Side-chain substitutions in a nanobody modelled against an HNH endonuclease

The site on this HNH endonuclease from Actinomycetota posed a mixed chemical problem. Its helices and loops placed tryptophans and other nonpolar groups among charged and amide side chains, so a binder had to cover oily surface without leaving polar groups stranded. The binder was a 122-residue nanobody.

Target sequence: MTLVEERISCPLGAWSGEPGRCQLCNQLIESTRRKTWCSNKCAREWQRNHIWRFARSAAKRRAKYHCQQQGCTAERRDCEVNHISARNGGGYGPGCHHHLNPDKNGVGGLEVLCRAHHAKVTAAQAKARAQARQVAREKLKATETKKKKSKTGEKPVKKPLKIR

Starting nanobody sequence: QVQLVESGGGSAQPGGSLRLSCAVSGSGFIILILGWFRQAPGKQRELVARIYAETGPTNYADSVKGRFTISRDNGWNTVYLQSNSLKPEDSAVYYCNVIVYYEEDLSLEKYWGQGTQVTVSS

Modelled complex:
């Protein structure tokens, strides 16, 4: 049984996509009692990178429960996990944005921040994303304008000419 | 054991709307993905929409983008498909689908509903 039929290969694992092979390490699943992974080790590695509560716990343990901002002395109870690339979906499949480490395509990455630093990072991320959306909208408008000019110049009747 | 109860199917006129519901019951698992698939006679089952349960990302088939909306009620483990601007091509049996993770035995399992008919008059 496969995780998700339409998912692009997750770079965390080596799975070839072949049924009957471990979805993390690609070794043949030899036990009749296993379906997805060849071992509990592979299952738990997948789990801490794809299931939020386990990924969150793993990120906290890695940071020894402290804010990872340099010099921060915030109490453990005031710290929380932040997604480096923001949790707006995307990636290779469900849960890949919970990968403990970011990859070369900017998918995933978790860090631990105190509430103050978390708020600053979240606000900066929201501002950056709003700016990126505005740039994309302006780019799309320019592309649509070029299409209209190209069509008018080649095929469609130009308004001034009214021949078309 | 996981149980899926679908509702909301039926007949509609072109341009009409239907809201499909699927209630997921049971315990001892983590819901990862909830979705809707459909199958028209003589065709293969196709993905319509799906939602990642924990964080909410969604995917839609190109044929339904802008017309269908998948959503979830976290308190009741119910997934909805709001199907607007219906076309005769949307006529099919719609199947609820869930992928769950059983932490106790470290397994992924996929479950299907029994299906609900959607018919849009031509």

All structures and binding changes described here were computed, not measured. Residues are numbered sequentially along each chain, not by an antibody scheme. At the start, the nanobody's CDR1 lay against target I51 and P94, CDR2 reached target E6, W52, P94 and H97, and CDR3 ran along the target from K35 to F54. Each step altered the best design so far, called the current lead, and was compared with it.

Step 1. The outcome of I to L at position 99, in CDR3, was a predicted gain in binding. The isoleucine had only grazed target L3, and the leucine made similarly light contact with target P94. These contacts did not explain the gain, although moving the side-chain branch may have eased local packing. The variant became the current lead.

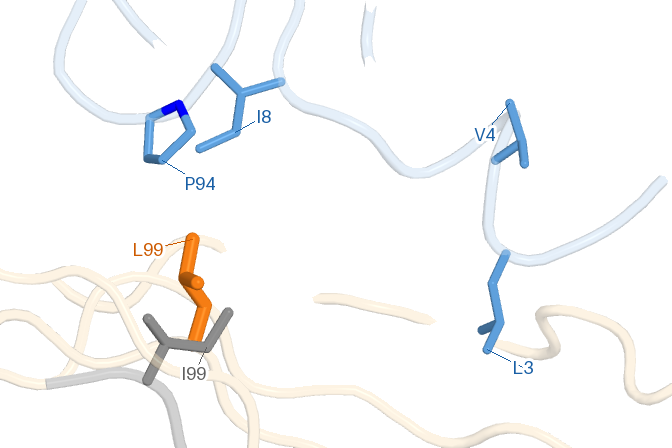
I to L at position 99 near target L3, V4 and P94, with the old side chain in gray, the new one in orange and target residues in blue. Only one of the repeated predictions is pictured each time, with dashes for its possible hydrogen bonds; some don't hold up in repeat predictions, and the text doesn't count them.

Step 2. For Y to M at position 101, in CDR3, the computed verdict was weaker binding. The tyrosine had packed against target W46, Q47 and I51 and hydrogen-bonded to Q47. Methionine kept the packing but not the bond, which suggested that nonpolar contact alone was insufficient. In CDR2, Y52 also lost target G93 and E54 lost target H98. The current lead was kept.

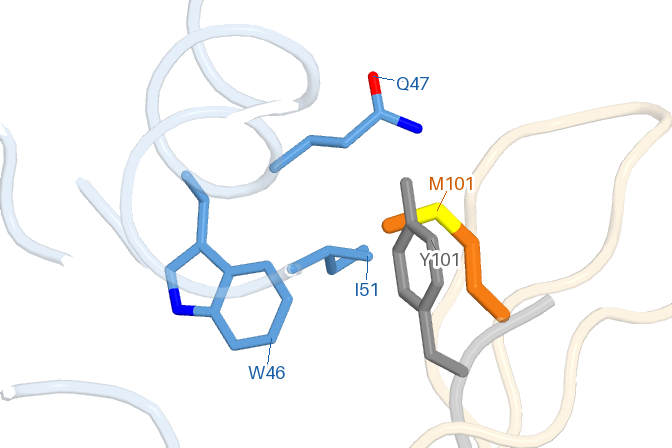
Y to M at position 101, with target W46, Q47 and I51.

Step 3. When introduced together, L to I at position 32 (CDR1) and E to D at position 103 (CDR3) impaired predicted binding. The pose shifted, and residue 32 moved from target P94 to I51. The shorter acid at 103 stayed against target F54 but traded its salt bridge with R53 for one with R44 and a hydrogen bond to Q47. Binder L99 and K110 gained contacts near the target's N terminus, while binder E54 lost its packing on H98. Neither substitution could be blamed individually, and both were dropped.

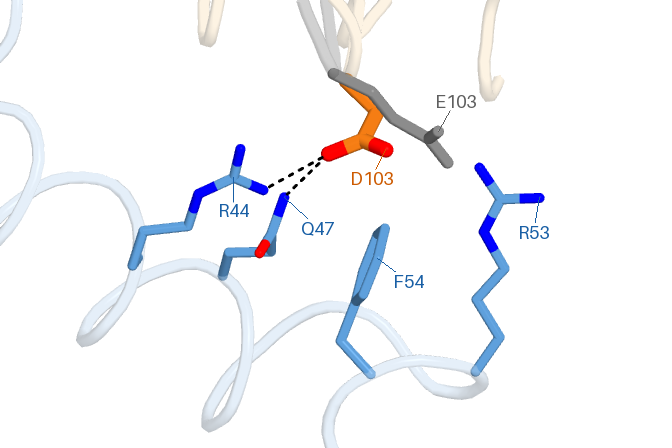
E to D at position 103, with target R44, Q47, R53 and F54.

Step 4. The predicted effect of Y to F at position 101 was unfavorable. Without the hydroxyl, the ring still met target Q47 and I51 but lost the hydrogen bond to Q47 and the contact with W46. The pose shifted, rearranging CDR1 and CDR2 contacts and separating binder E54 from target H98. The hydroxyl therefore appeared to help position the ring, and tyrosine was retained.

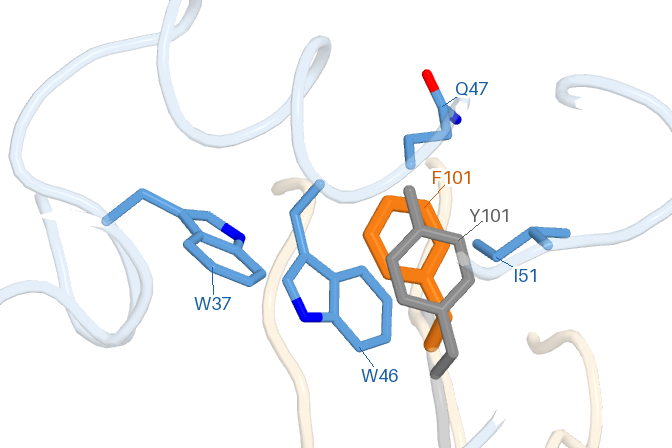
Y to F at position 101, with target W37, W46, Q47 and I51.

Step 5. Per the model, Y to L at position 101 probably impaired recognition severely. No reliable binding arrangement emerged, so new contacts could not be assigned. Leucine is shorter than tyrosine and has neither a flat ring nor a hydroxyl, so it plausibly could not span target W46, Q47 and I51 or bond to Q47. It was not kept.

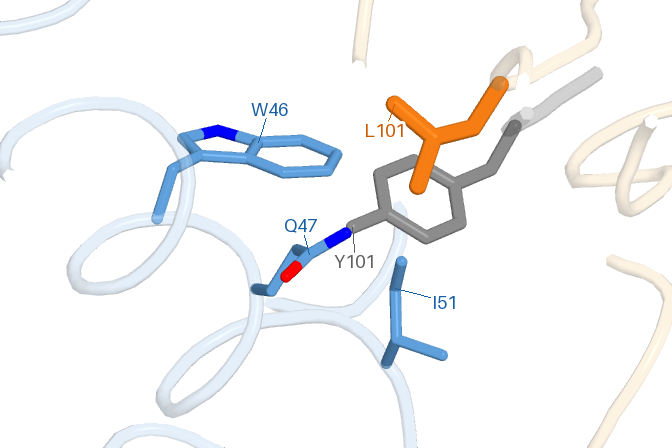
Y to L at position 101, with target W46, Q47 and I51.

Step 6. Combining Y to F at position 52 (CDR2) with Y to E at position 101 had a strongly negative predicted effect on complex formation. Binder Y52 had rested on target G93 and P94, but the variant could not be placed with confidence. A charge beside target W46 and I51 was a plausible cause, though the two substitutions were not separated. Both were discarded.

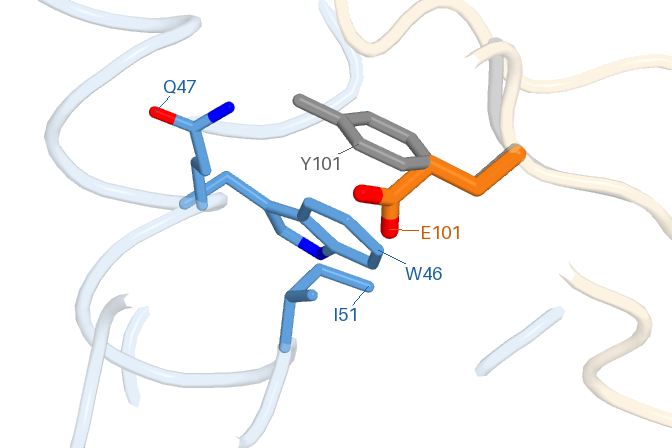
Y to E at position 101, overlaid on the earlier design's pose, with target W46, Q47 and I51.

Step 7. The outcome of L to N at position 108, in CDR3, was a large predicted loss of binding. The leucine had nestled against target T36, W37 and W46 while its backbone hydrogen-bonded to T36. The variant yielded no dependable pose. Asparagine is similar in size but polar, and probably suited this tryptophan-lined surface poorly. Leucine stayed.

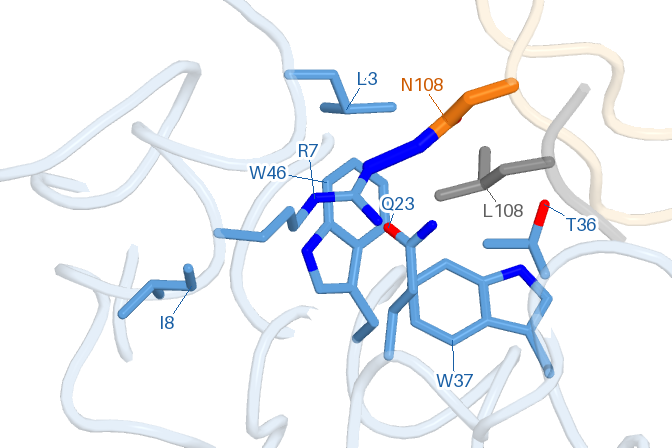
L to N at position 108, with target residues including T36, W37 and W46.

Step 8. For L to Y at position 108 with K to H at position 110, both in CDR3, the computed verdict was strongly destabilizing. The model again failed to settle on a pose. Binder K110 had held no persistent target contact, so crowding by tyrosine in the space L108 had filled was the likelier explanation, though this was not isolated. The current lead was unchanged.

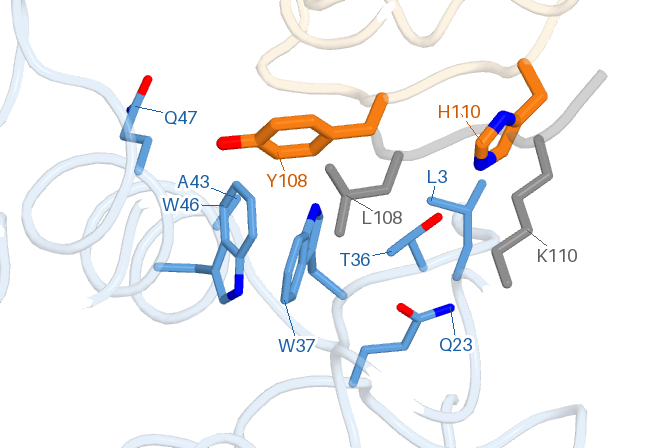
L to Y at position 108 and K to H at position 110, with target residues including L3, T36, W37 and W46.

Step 9. When introduced together, R to Y at position 50 (CDR2) and Y to L at position 101 greatly impaired predicted binding. The complex was left uncertain. Tyrosine could not reproduce the salt bridge from binder R50 to target E6, but leucine at 101 had already caused a large loss alone, so the step revealed little about position 50. Neither was kept.

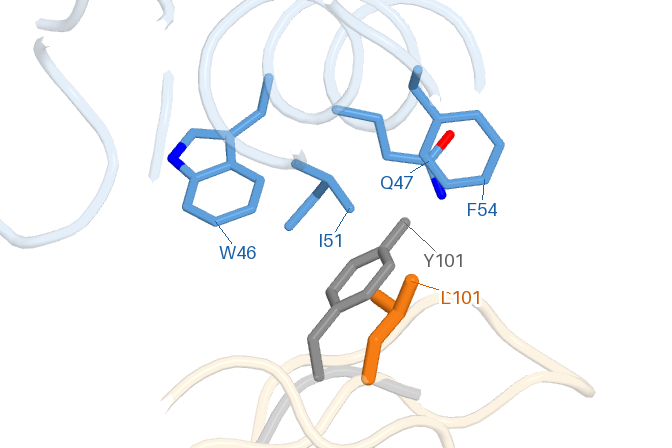
Y to L at position 101, with target W46, Q47, I51 and F54.

Step 10. The predicted effect of Y to G at position 102 with D to E at position 105, both in CDR3, was favorable. Neither position held a lasting target contact before or after. Nearby, binder Y101 gained packing against target W37, while binder L106 lost its backbone hydrogen bond to W37 and its contact with R44. The loop may have settled differently, perhaps helped by glycine's flexibility, but neither substitution could be credited alone. Both entered the current lead.

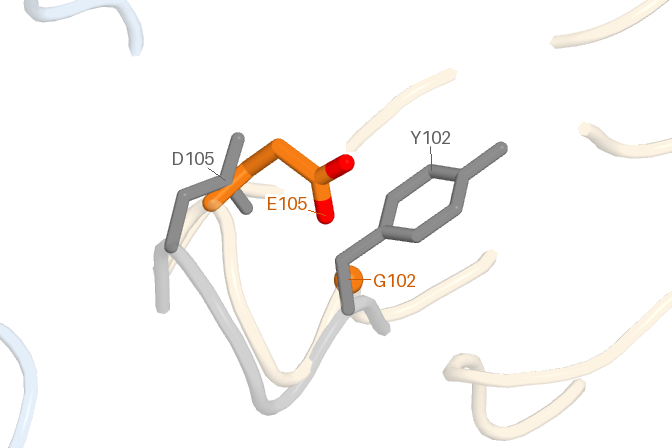
Y to G at position 102 and D to E at position 105, with no target residue close enough to be drawn.

Step 11. Per the model, I to H at position 33 (CDR1) with Y to F at position 52 probably impaired recognition. The isoleucine had touched target L3 and P94, whereas histidine kept only P94. Residue 52 went from brushing target G90 and G93 to packing against P94, the pose shifted, and binder L32 lost P94. A polar ring may have fitted this nonpolar patch less well, but the effects were not separable. Both were dropped.

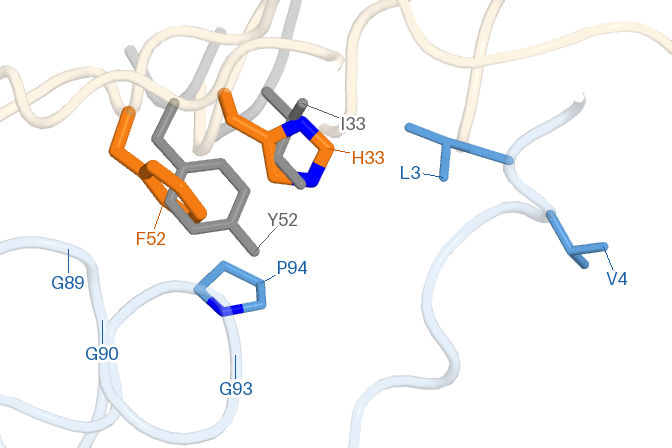
I to H at position 33 and Y to F at position 52, with target residues including L3, G90, G93 and P94.

Step 12. Substituting L to G at position 106, in CDR3, made no real difference to predicted complex formation. The leucine's packing against target N40 and A43 disappeared, as did the contact of binder Y101 with target W37, while the glycine backbone hydrogen-bonded to W37. Either these changes offset one another or the leucine had contributed little. The current lead kept leucine.

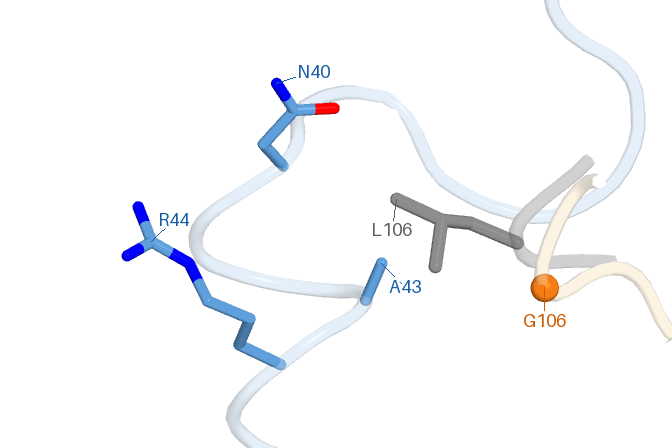
L to G at position 106, with target N40, A43 and R44.

Step 13. The outcome of Y to I at position 101 was a large predicted loss of binding. The tyrosine had by then engaged target W37 as well as W46, Q47 and I51, and the variant gave no trustworthy pose. Like leucine, isoleucine presumably lacked both the hydrogen bond and the reach that methionine and phenylalanine had partly preserved. Tyrosine remained.

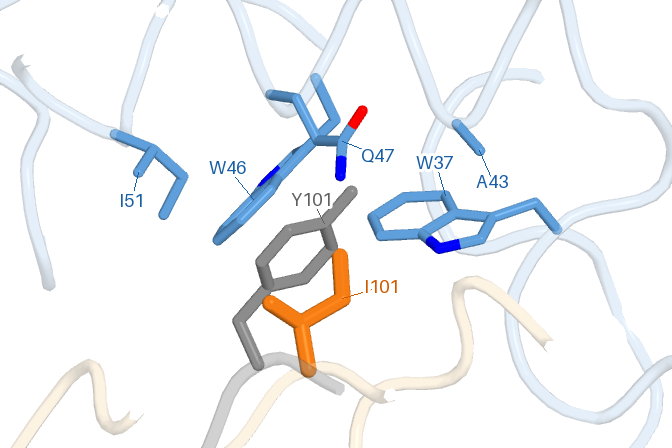
Y to I at position 101, with target residues including W37, W46, Q47 and I51.

Step 14. For P to L at position 57, in CDR2, the computed verdict was much weaker binding. The proline had made no stable target contact, so contacts did not explain why the variant could no longer be placed reliably. Proline restricts the backbone and may have held CDR2 in a suitable shape. It was retained.

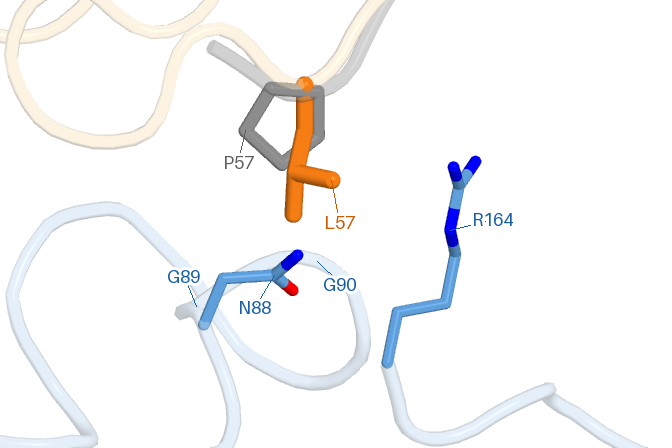
P to L at position 57, overlaid on the earlier design's pose, with target N88, G89, G90 and R164.

Step 15. When introduced into CDR3, S to R at position 107 improved predicted binding. The serine had only skimmed target T36 and W37, whereas the arginine packed against target K35. Because both side chains are positive, the benefit probably came from contact along their hydrocarbon stems rather than from charge. The variant became the current lead.

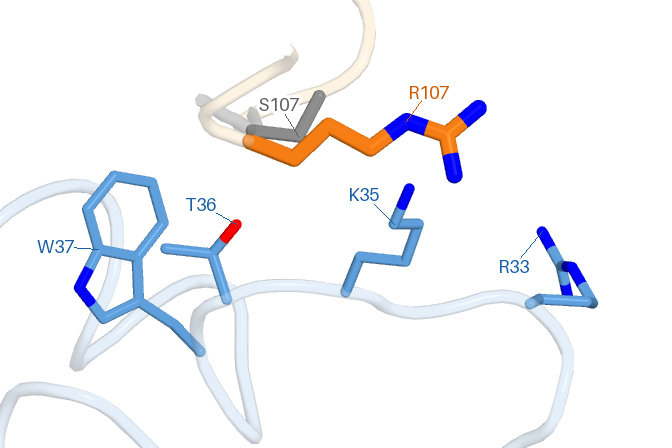
S to R at position 107, with target R33, K35, T36 and W37.

Step 16. The predicted effect of Y to K at position 52 was essentially null. The tyrosine had lain against target G93 and P94; lysine kept G93 and hydrogen-bonded to the backbone of target Y92. The pose shifted, and binder framework residue F37 lost target L3. The new bond may have offset the lost packing. The substitution was not adopted.

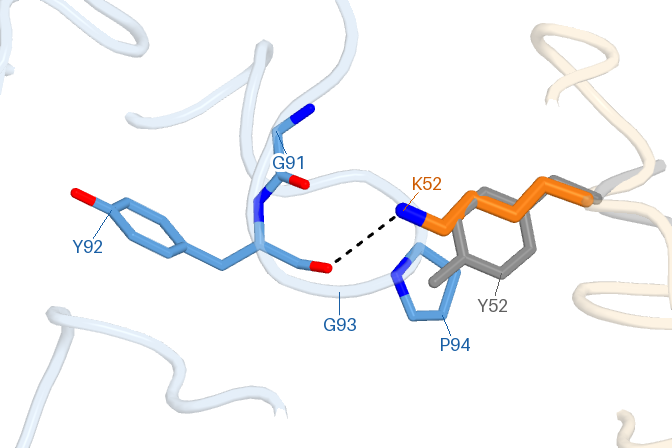
Y to K at position 52, with target G91, Y92, G93 and P94.

The best design overall came from step 15 and carried L99, G102, E105 and R107. Its predicted binding was far better than that of the starting nanobody, although the interface was modelled with only moderate confidence.

Final nanobody sequence: QVQLVESGGGSAQPGGSLRLSCAVSGSGFIILILGWFRQAPGKQRELVARIYAETGPTNYADSVKGRFTISRDNGWNTVYLQSNSLKPEDSAVYYCNVLVYGEEELRLEKYWGQGTQVTVSS

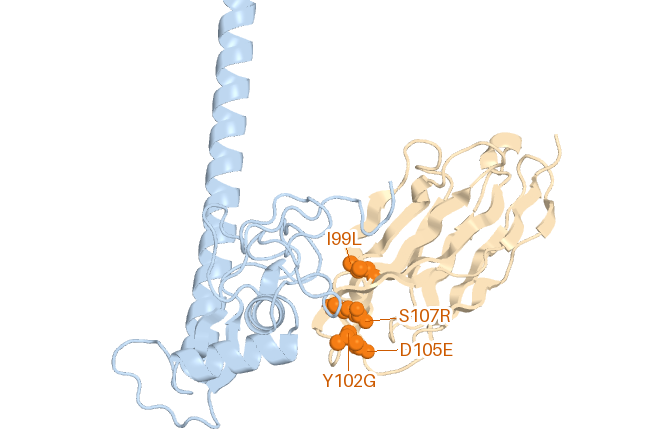
The final complex, with the target in pale blue, the binder in pale orange and side chains differing from the start as orange spheres.

For this target, the predictions favored an interface built on two CDR3 residues. Position 101 called for tyrosine, with its ring against target W37, W46, Q47 and I51 and a hydrogen bond to Q47. Position 108 favored leucine against target T36, W37 and W46. Around them, the model preferred leucine at 99, arginine at 107 beside target K35, and G102 together with E105.

Binder L32 and I33 covered target P94, while binder R50 and E103 formed salt bridges with target E6 and R53, but these positions were changed only in pairs, leaving their individual importance uncertain. Lysine at 52 and glycine at 106 were tolerated. The predictions argued against giving up tyrosine at 101, especially for a branched aliphatic residue, against a polar or possibly a bulkier side chain at 108, and against exchanging P57 for leucine despite its lack of steady target contact.